The starting design was a nanobody (VHH) that had no well-defined predicted position on its target, the iron-sulfur cluster assembly protein CyaY from Colwellia psychrerythraea.

Target sequence: MNDSQYNLIAEALLLAIEEAIEDSGVDIDYEGVGGLLTLTFKNNSKVIINKQAPLHEIWVATKFNGHHFVLNNDSWTDKRSGEEFWQFLSNAVSTQAETELTLSAQ

Starting design: EVQLVESGGGVVQPGRSLRLSCAASGFTISDDIQHWVRQAPGKGLEWIGNIEPDGEIYYNPSLKSLVTISRDDSTNTLYLQMNSLRAEDTAIYYCARWVVGPDVGAYWGKGTLVTVSS

Here is the predicted structure of the unmutated complex.
């Protein structure tokens, strides 16, 4: 994967997250600046998702830990746990939003 | 109050080495992810690398052979060792803190200027 391909795929992921949050109907604020997307929950906790373009990765900081995702066969997976990105994000967002959510690429 | 103060910048000749420091106050440096980032004149931000709370270090692959990140928990200080400096390494160097946990956020120092010139 070259840098241009990474950027297109990573930007598409960030947009898909925003759309999934909007479509959920849950009161989650989001703000995107320069490849960094911040989710802010009603309880004032946050999730930060950003591009790590030199590594071709997506990094996430949650209330609990930091996670590094790589693209494997069209799926973003955690380098340490192997967890799929949308399953991970759904769990993290559900926990911090204090309501069950399932987020998916649209 | 959380503060990050970079120091050690200045004018240095090509081929020389330089160590930058980032003194942290208001938090324990080993509790969060600490980054080094630079910005060359007229260019965007370039990530250099980071050190995680557990001590694991990640580098920008294009810089990995030229830089070393370390952390001294007893002095609450982050370091960037740079070797074989080139004119293209002229930049403002920032340390940045990524908070994980309940107060997730990103915090930046004011930067220290490194000028590589003969």
């Amino acid at each position: 994967m070259n840098d241009s391909q990474y950027n297109l795929i990573a930007e598409a992921l960030l947009l898909a997250i925003e759309e999934a949050i909007e479509d959920s109907g849950v009161d989650i604020d989001y703000e995107g600046v320069g490849g960094l997307l911040t989710l802010t929950f009603k309880n004032n906790s946050k999730v930060i998702i950003n591009k790590q373009a030199p590594l071709h990765e997506i990094w996430v900081a949650t209330k609990f830990n930091g996670h590094h995702f790589v693209l494997n066969n069209d799926s973003w997976t955690d380098k340490r746990s192997g967890e799929e990105f949308w399953q991970f994000l759904s769990n993290a967002v559900s926990t911090q939003a204090e309501t069950e959510l399932t987020l998916s690429a649209q | 109050e959380v503060q990050l103060v970079e120091s050690g910048g200045g004018v240095v000749q090509p081929g020389r080495s330089l160590r930058l420091s980032c003194a942290a106050s208001g938090f324990t440096i080993s509790d969060d992810i600490q980054h080094w980032v630079r910005q060359a004149p007229g260019k965007g931000l370039e990530w250099i690398g980071n050190i995680e709370p557990d001590g694991e270090i990640y580098y920008n692959p294009s810089l990995k052979s030229l830089v070393t990140i370390s952390r001294d928990d007893s002095t609450n200080t982050l370091y960037l060792q740079m070797n074989s400096l080139r004119a293209e390494d002229t930049a403002i160097y920032y340390c940045a803190r990524w908070v994980v946990g309940p107060d997730v956020g990103a915090y930046w120092g004011k930067g220290t200027l490194v000028t590589v010139s003969s």

Each effect reflects how a model rated a predicted interface, so structures and outcomes were computed, not measured. Residues were numbered sequentially along each chain, without an antibody numbering scheme.

The first design carried isoleucine in place of Val100 and aspartate in place of Pro102, both in the binder's CDR3, and scored as poorly as the start. Neither version could be placed reliably on the target, leaving no contacts to compare. The starting design was retained.

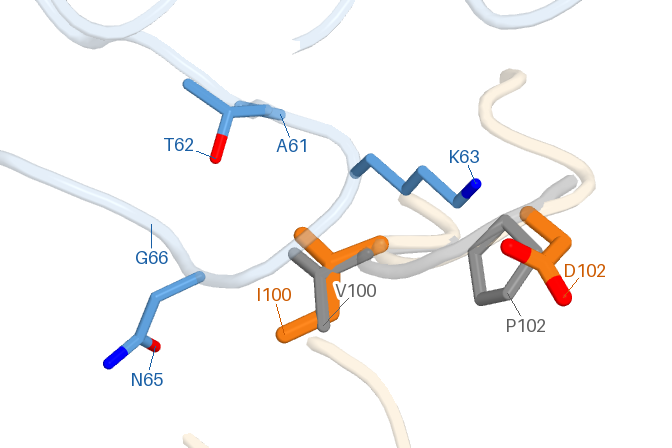
Isoleucine in place of Val100 and aspartate in place of Pro102 (old side chains gray, new orange), with target Ala61, Thr62, Lys63, Asn65 and Gly66 in blue. Here and below, any dashes link polar atoms that lie close in one sampled model; a bond that most other predictions lack is treated as absent in the text.

With threonine in place of Glu56 in CDR2, computed binding stayed equally poor. Exchanging a negative charge for a short, neutral side chain left the binder's position unresolved, and the substitution was dropped.

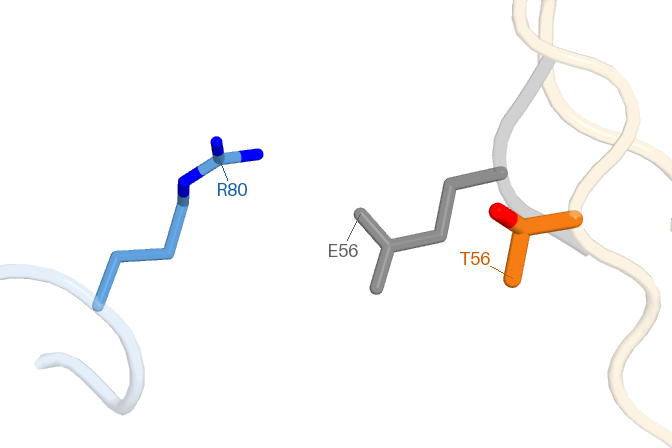
Threonine in place of Glu56, with target Arg80.

Phenylalanine in place of Ile33 in CDR1 raised predicted affinity, and this became the best design so far. The binder now took a defined position, in which Phe33 grazed target His68. The broader aromatic side chain may have fitted this surface better than branched isoleucine, although so light a contact did not fully explain the gain.

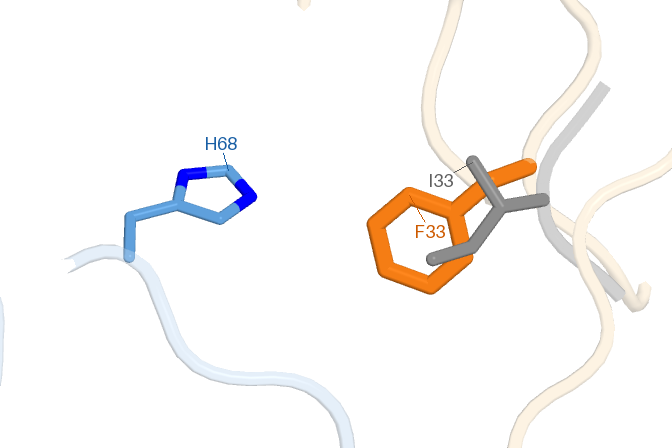
Phenylalanine in place of Ile33, with target His68.

Alanine in place of Val99 and aspartate in place of Pro102, both in CDR3, sent computed binding up sharply. Their own contacts remained marginal: before and after, position 99 brushed target Ala61 and position 102 brushed target Lys63. The gains lay elsewhere, as binder Phe33 packed against target Gly66, binder Trp98 reached target Ile48, and binder Asp54 formed a salt bridge with target Arg80. A smaller side chain and release from proline's rigid ring may have let the loop settle, but neither substitution could be credited alone. Both were carried forward.

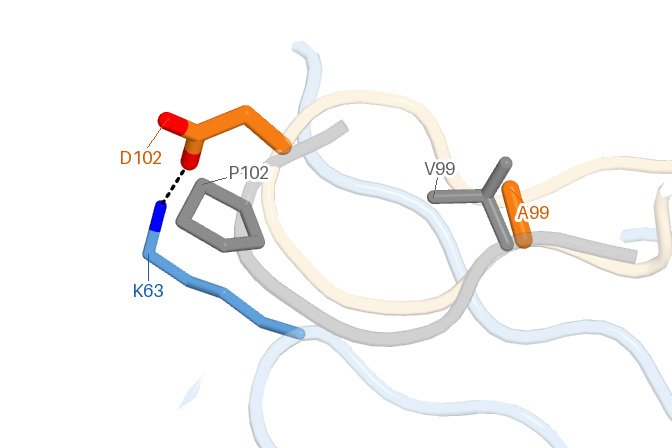
Alanine in place of Val99 and aspartate in place of Pro102, with target Lys63.

A design with lysine in place of Glu52 in CDR2 and phenylalanine in place of Trp98 in CDR3 scored far below the best design so far. Glu52 had made a hydrogen bond to target His68 and a salt bridge with target Arg80. Trp98 had lain against target Ile48, Trp59, Val60, Ala61 and Gly66 while hydrogen bonding to target Asn50. The altered binder had no reliable placement. A positive charge facing Arg80 and a smaller ring at position 98 were both plausible causes, which this design could not separate.

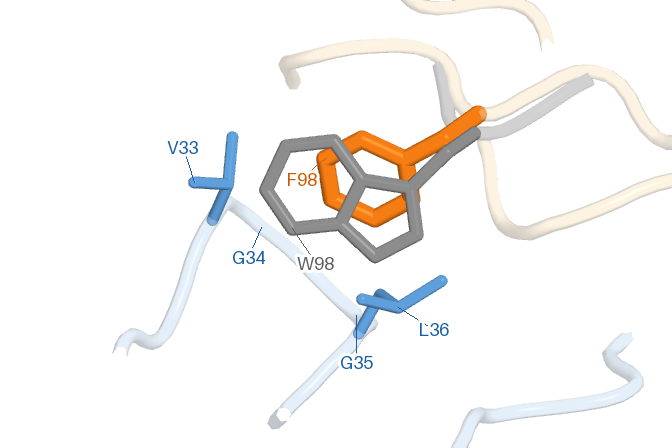
Phenylalanine in place of Trp98, with the earlier binder superimposed and target Val33, Gly34, Gly35 and Leu36 drawn.

With glutamate in place of Asp54 in CDR2 and tyrosine in place of Gly101 in CDR3, predicted affinity was much lower. Asp54 had paired with target Arg80, and the backbone of Gly101 had hydrogen bonded to the backbone of target Thr62 and Lys63. Afterwards the binder's position became uncertain. Such close backbone pairing may have depended on glycine's small size and flexibility, though the longer acid at position 54 could also have contributed.

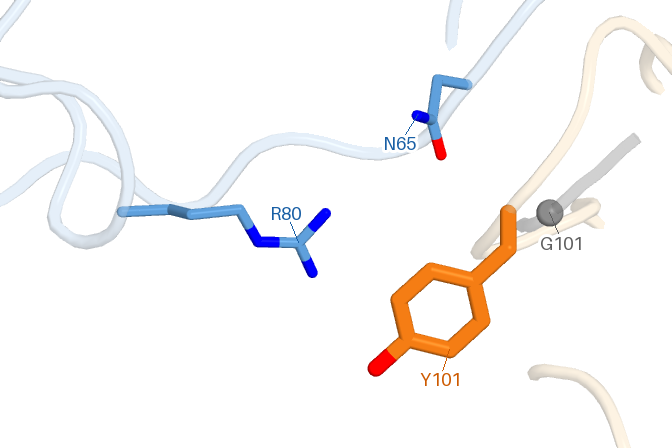
Tyrosine in place of Gly101, with the earlier binder superimposed and target Asn65 and Arg80 drawn.

On its own, phenylalanine in place of Trp98 made the design far less likely to bind, by the model. Phe98 rested against target Ile48, Asn50 and Ala61, but it no longer reached target Trp59, Val60 or Gly66, and it lacked the ring NH needed for the hydrogen bond to Asn50. Binder Val104 also lost its packing against target Ala61 and Thr62. A new hydrogen bond from binder Tyr58 to target Arg80 did not compensate. An aromatic ring alone thus appeared insufficient, and tryptophan was retained.

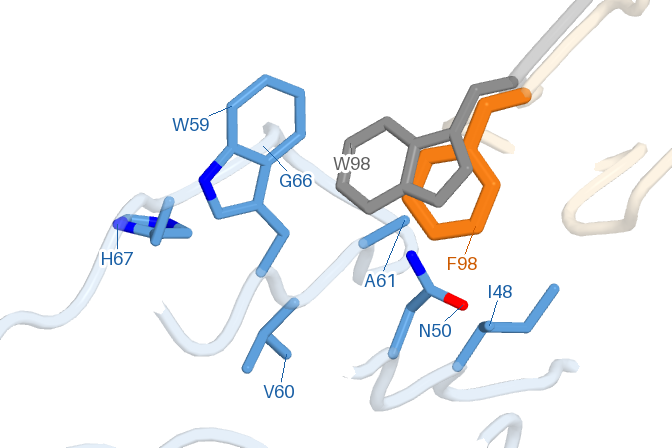
Phenylalanine in place of Trp98, with target Ile48, Asn50, Trp59, Val60, Ala61 and Gly66.

Phenylalanine in place of Gly105 in CDR3 brought computed binding down steeply. The glycine had only skimmed target Ile48, and with phenylalanine the model found no convincing arrangement for the complex. Although a hydrophobic target residue lay nearby, the ring may have lacked room, or the loop may have needed a backbone shape that favors glycine.

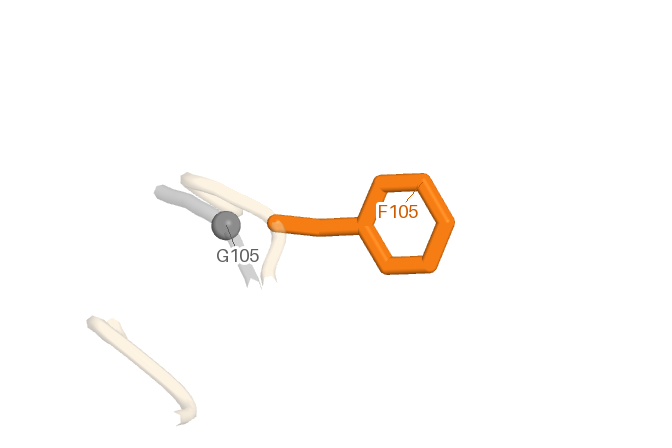
Phenylalanine in place of Gly105, with the earlier binder superimposed and no target residue near enough to draw.

Methionine in place of Gln34 in CDR1 left predicted affinity about the same and was not kept. Neither side chain made consistent contact with the target. Elsewhere, binder Glu52 and Glu56 lost their salt bridges with target Arg80, which suggested that not every acid around that arginine had to pair with it.

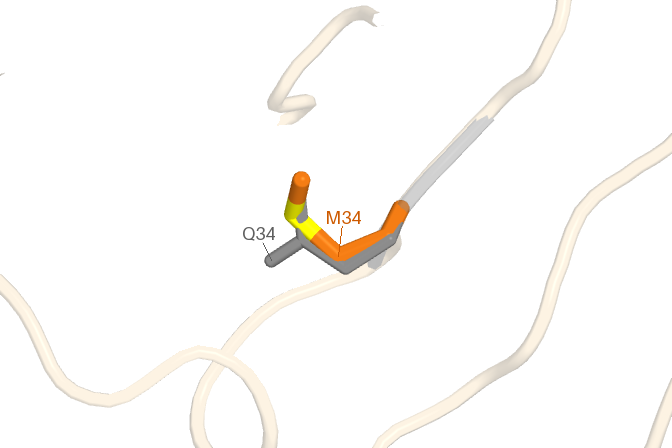
Methionine in place of Gln34, with no target residue near enough to draw.

Combining isoleucine in place of Val100 with proline in place of Asp102 in CDR3 gave a design that scored far below the best design so far. Ile100 packed against target Ala61 and Asn65 as valine had, while Pro102 gave up the aspartate's faint contact with target Lys63. Binder Trp98 lost its packing with target Ile48 and Gly66, and binder Asp54 its salt bridge with target Arg80, although Trp98 gained packing against target Asn50 and binder Tyr58 a hydrogen bond to Arg80. The losses partly reversed the gains that had accompanied Ala99 and Asp102. That was consistent with proline constraining the loop, but the bulkier isoleucine could not be excluded as a cause.

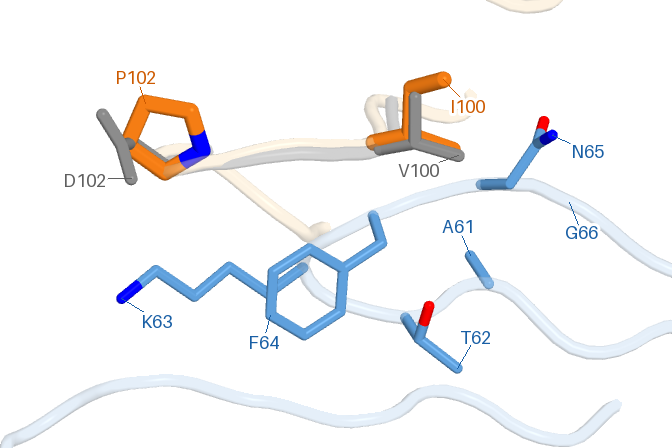
Isoleucine in place of Val100 and proline in place of Asp102, with target residues Ala61 through Gly66.

With tyrosine in place of Phe33 in CDR1, computed binding went up slightly, and the substitution was carried forward. Both rings lay against target Gly66. The hydroxyl made no identified hydrogen bond to the target, so the contacts did not explain the small advantage.

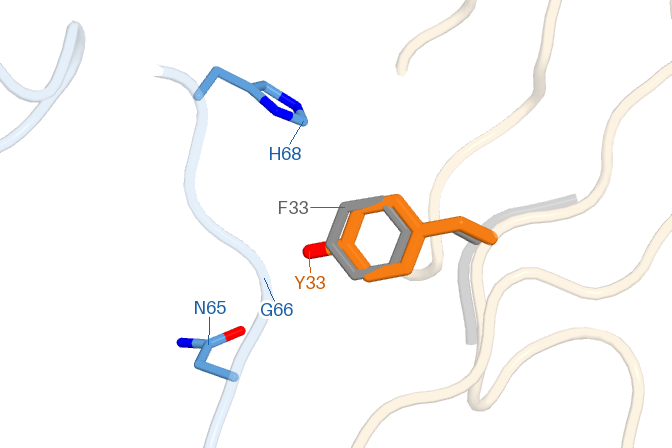
Tyrosine in place of Phe33, with target Asn65, Gly66 and His68.

Isoleucine in place of Ala106 in CDR3 gave higher predicted affinity and a new best design so far. Alanine had scarcely reached Leu36 and Ile48 on the target's strands, whereas isoleucine packed against both. The larger aliphatic side chain probably covered this hydrophobic patch more fully. Binder Asp102 also gained a salt bridge with target Lys63, which may have added to the effect.

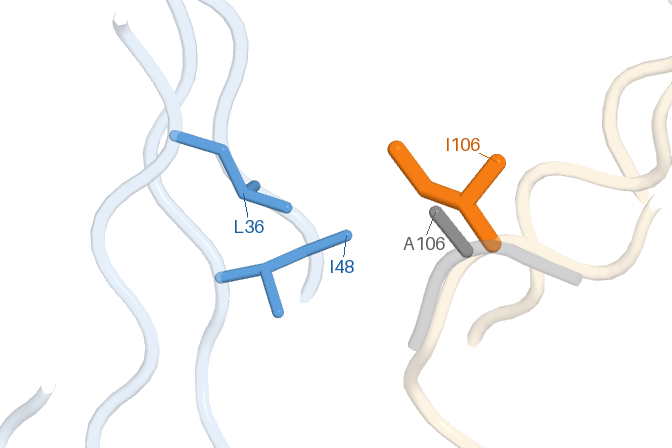
Isoleucine in place of Ala106, with target Leu36 and Ile48.

Tyrosine in place of Glu52 in CDR2 made the design less likely to bind, by the model. Tyrosine preserved the hydrogen bond and packing with target His68, but only leaned against target Arg80, where glutamate had formed a salt bridge. Packing was lost between binder Asn50 and target Trp59 and between binder Pro61 and target Leu55, while binder Trp47 gained contact with Trp59. Because the Met34 design had lost the same salt bridge at no clear cost, these wider shifts may have mattered alongside the missing charge. Glutamate was retained.

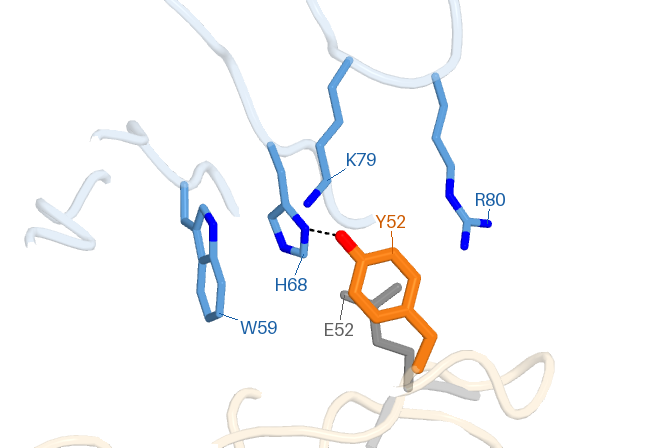
Tyrosine in place of Glu52, with target Trp59, His68, Lys79 and Arg80.

When CDR3 carried valine in place of Ala99 and proline in place of Val104, computed binding fell a long way. Val104 had nestled against target Lys46, Val47, Ile48, Ala61 and Thr62, of which proline kept only Lys46 and Ile48. Position 99 traded a glancing contact with target Ala61 for one with Ile48. Packing was also lost between binder Trp98 and target Ile48, binder His35 and target Trp59, and binder Trp47 and target Pro54. New contacts from binder Trp47, Tyr58 and Val100 did not offset this. Proline may have distorted the loop, but the return of valine at position 99 could have shared responsibility.

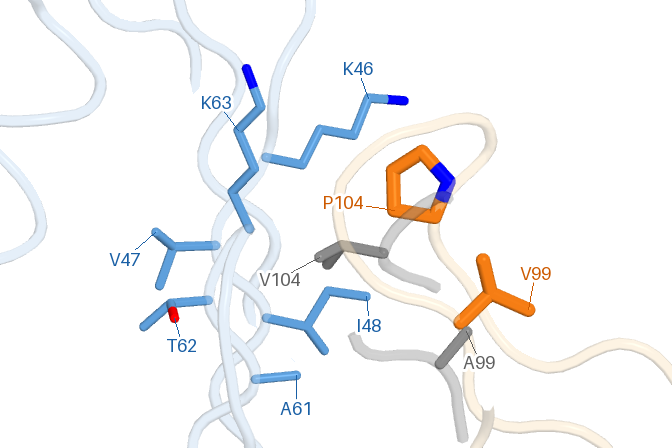
Valine in place of Ala99 and proline in place of Val104, with target Lys46, Val47, Ile48, Ala61, Thr62 and Lys63.

The design with glutamine in place of Trp98 in CDR3 scored far below the best design so far. Without tryptophan spanning target Ile48, Trp59, Val60, Ala61 and Gly66, the binder had no dependable position. Glutamine could in principle have donated a hydrogen bond to target Asn50, but it offered no broad, flat surface. Together with the phenylalanine result, this suggested that the site needed the full indole ring.

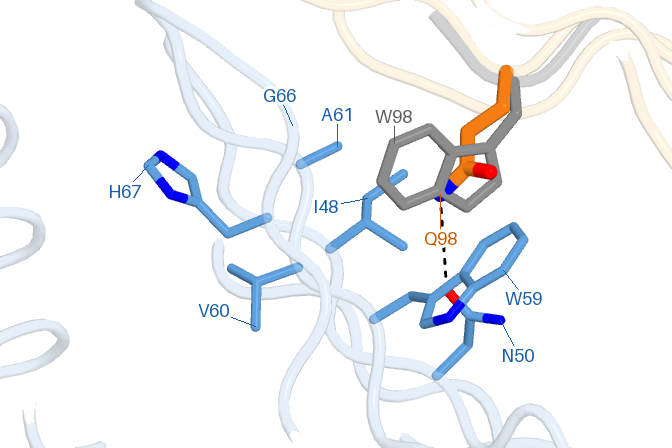
Glutamine in place of Trp98, with target Ile48, Asn50, Trp59, Val60, Ala61 and Gly66.

The best design overall carried tyrosine in place of Ile33, alanine in place of Val99, aspartate in place of Pro102 and isoleucine in place of Ala106. It scored far above the start, and its interface was predicted with confidence.

Final design: EVQLVESGGGVVQPGRSLRLSCAASGFTISDDYQHWVRQAPGKGLEWIGNIEPDGEIYYNPSLKSLVTISRDDSTNTLYLQMNSLRAEDTAIYYCARWAVGDDVGIYWGKGTLVTVSS

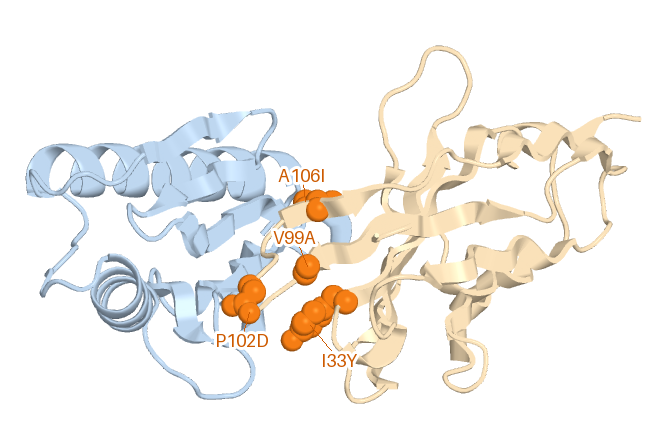
The whole final complex, with the target in pale blue, the binder in pale orange and the side chains that differ from the start as orange spheres.

Against this target, the predictions favored a CDR3 that laid hydrophobic side chains over the strands bearing target Leu36, Ile48, Trp59 and Ala61. The clearest preferences were tryptophan at binder position 98, for its broad packing and hydrogen bond, and a larger aliphatic residue such as isoleucine at 106. Binder Val100 and Val104 extended the packing, Gly101 paired with the target backbone, and Asp102 met target Lys63, although these residues and the small Ala99 were tested only in combinations. Outside CDR3, the predictions favored an aromatic residue at position 33 against target Gly66, and glutamate at 52 beside target His68 and Arg80, with binder Asp54 and Glu56 completing an acidic cluster around that arginine. The binder's framework residues Trp47, Asn60 and Pro61, never varied, rested on the helical segment at target Pro54 and Leu55. The changes to avoid, by the model, were a smaller side chain at 98, a bulky ring at 52 or 105 and, on the weaker evidence of paired substitutions, a positive charge at 52, bulk at 101 and proline at 102 or 104.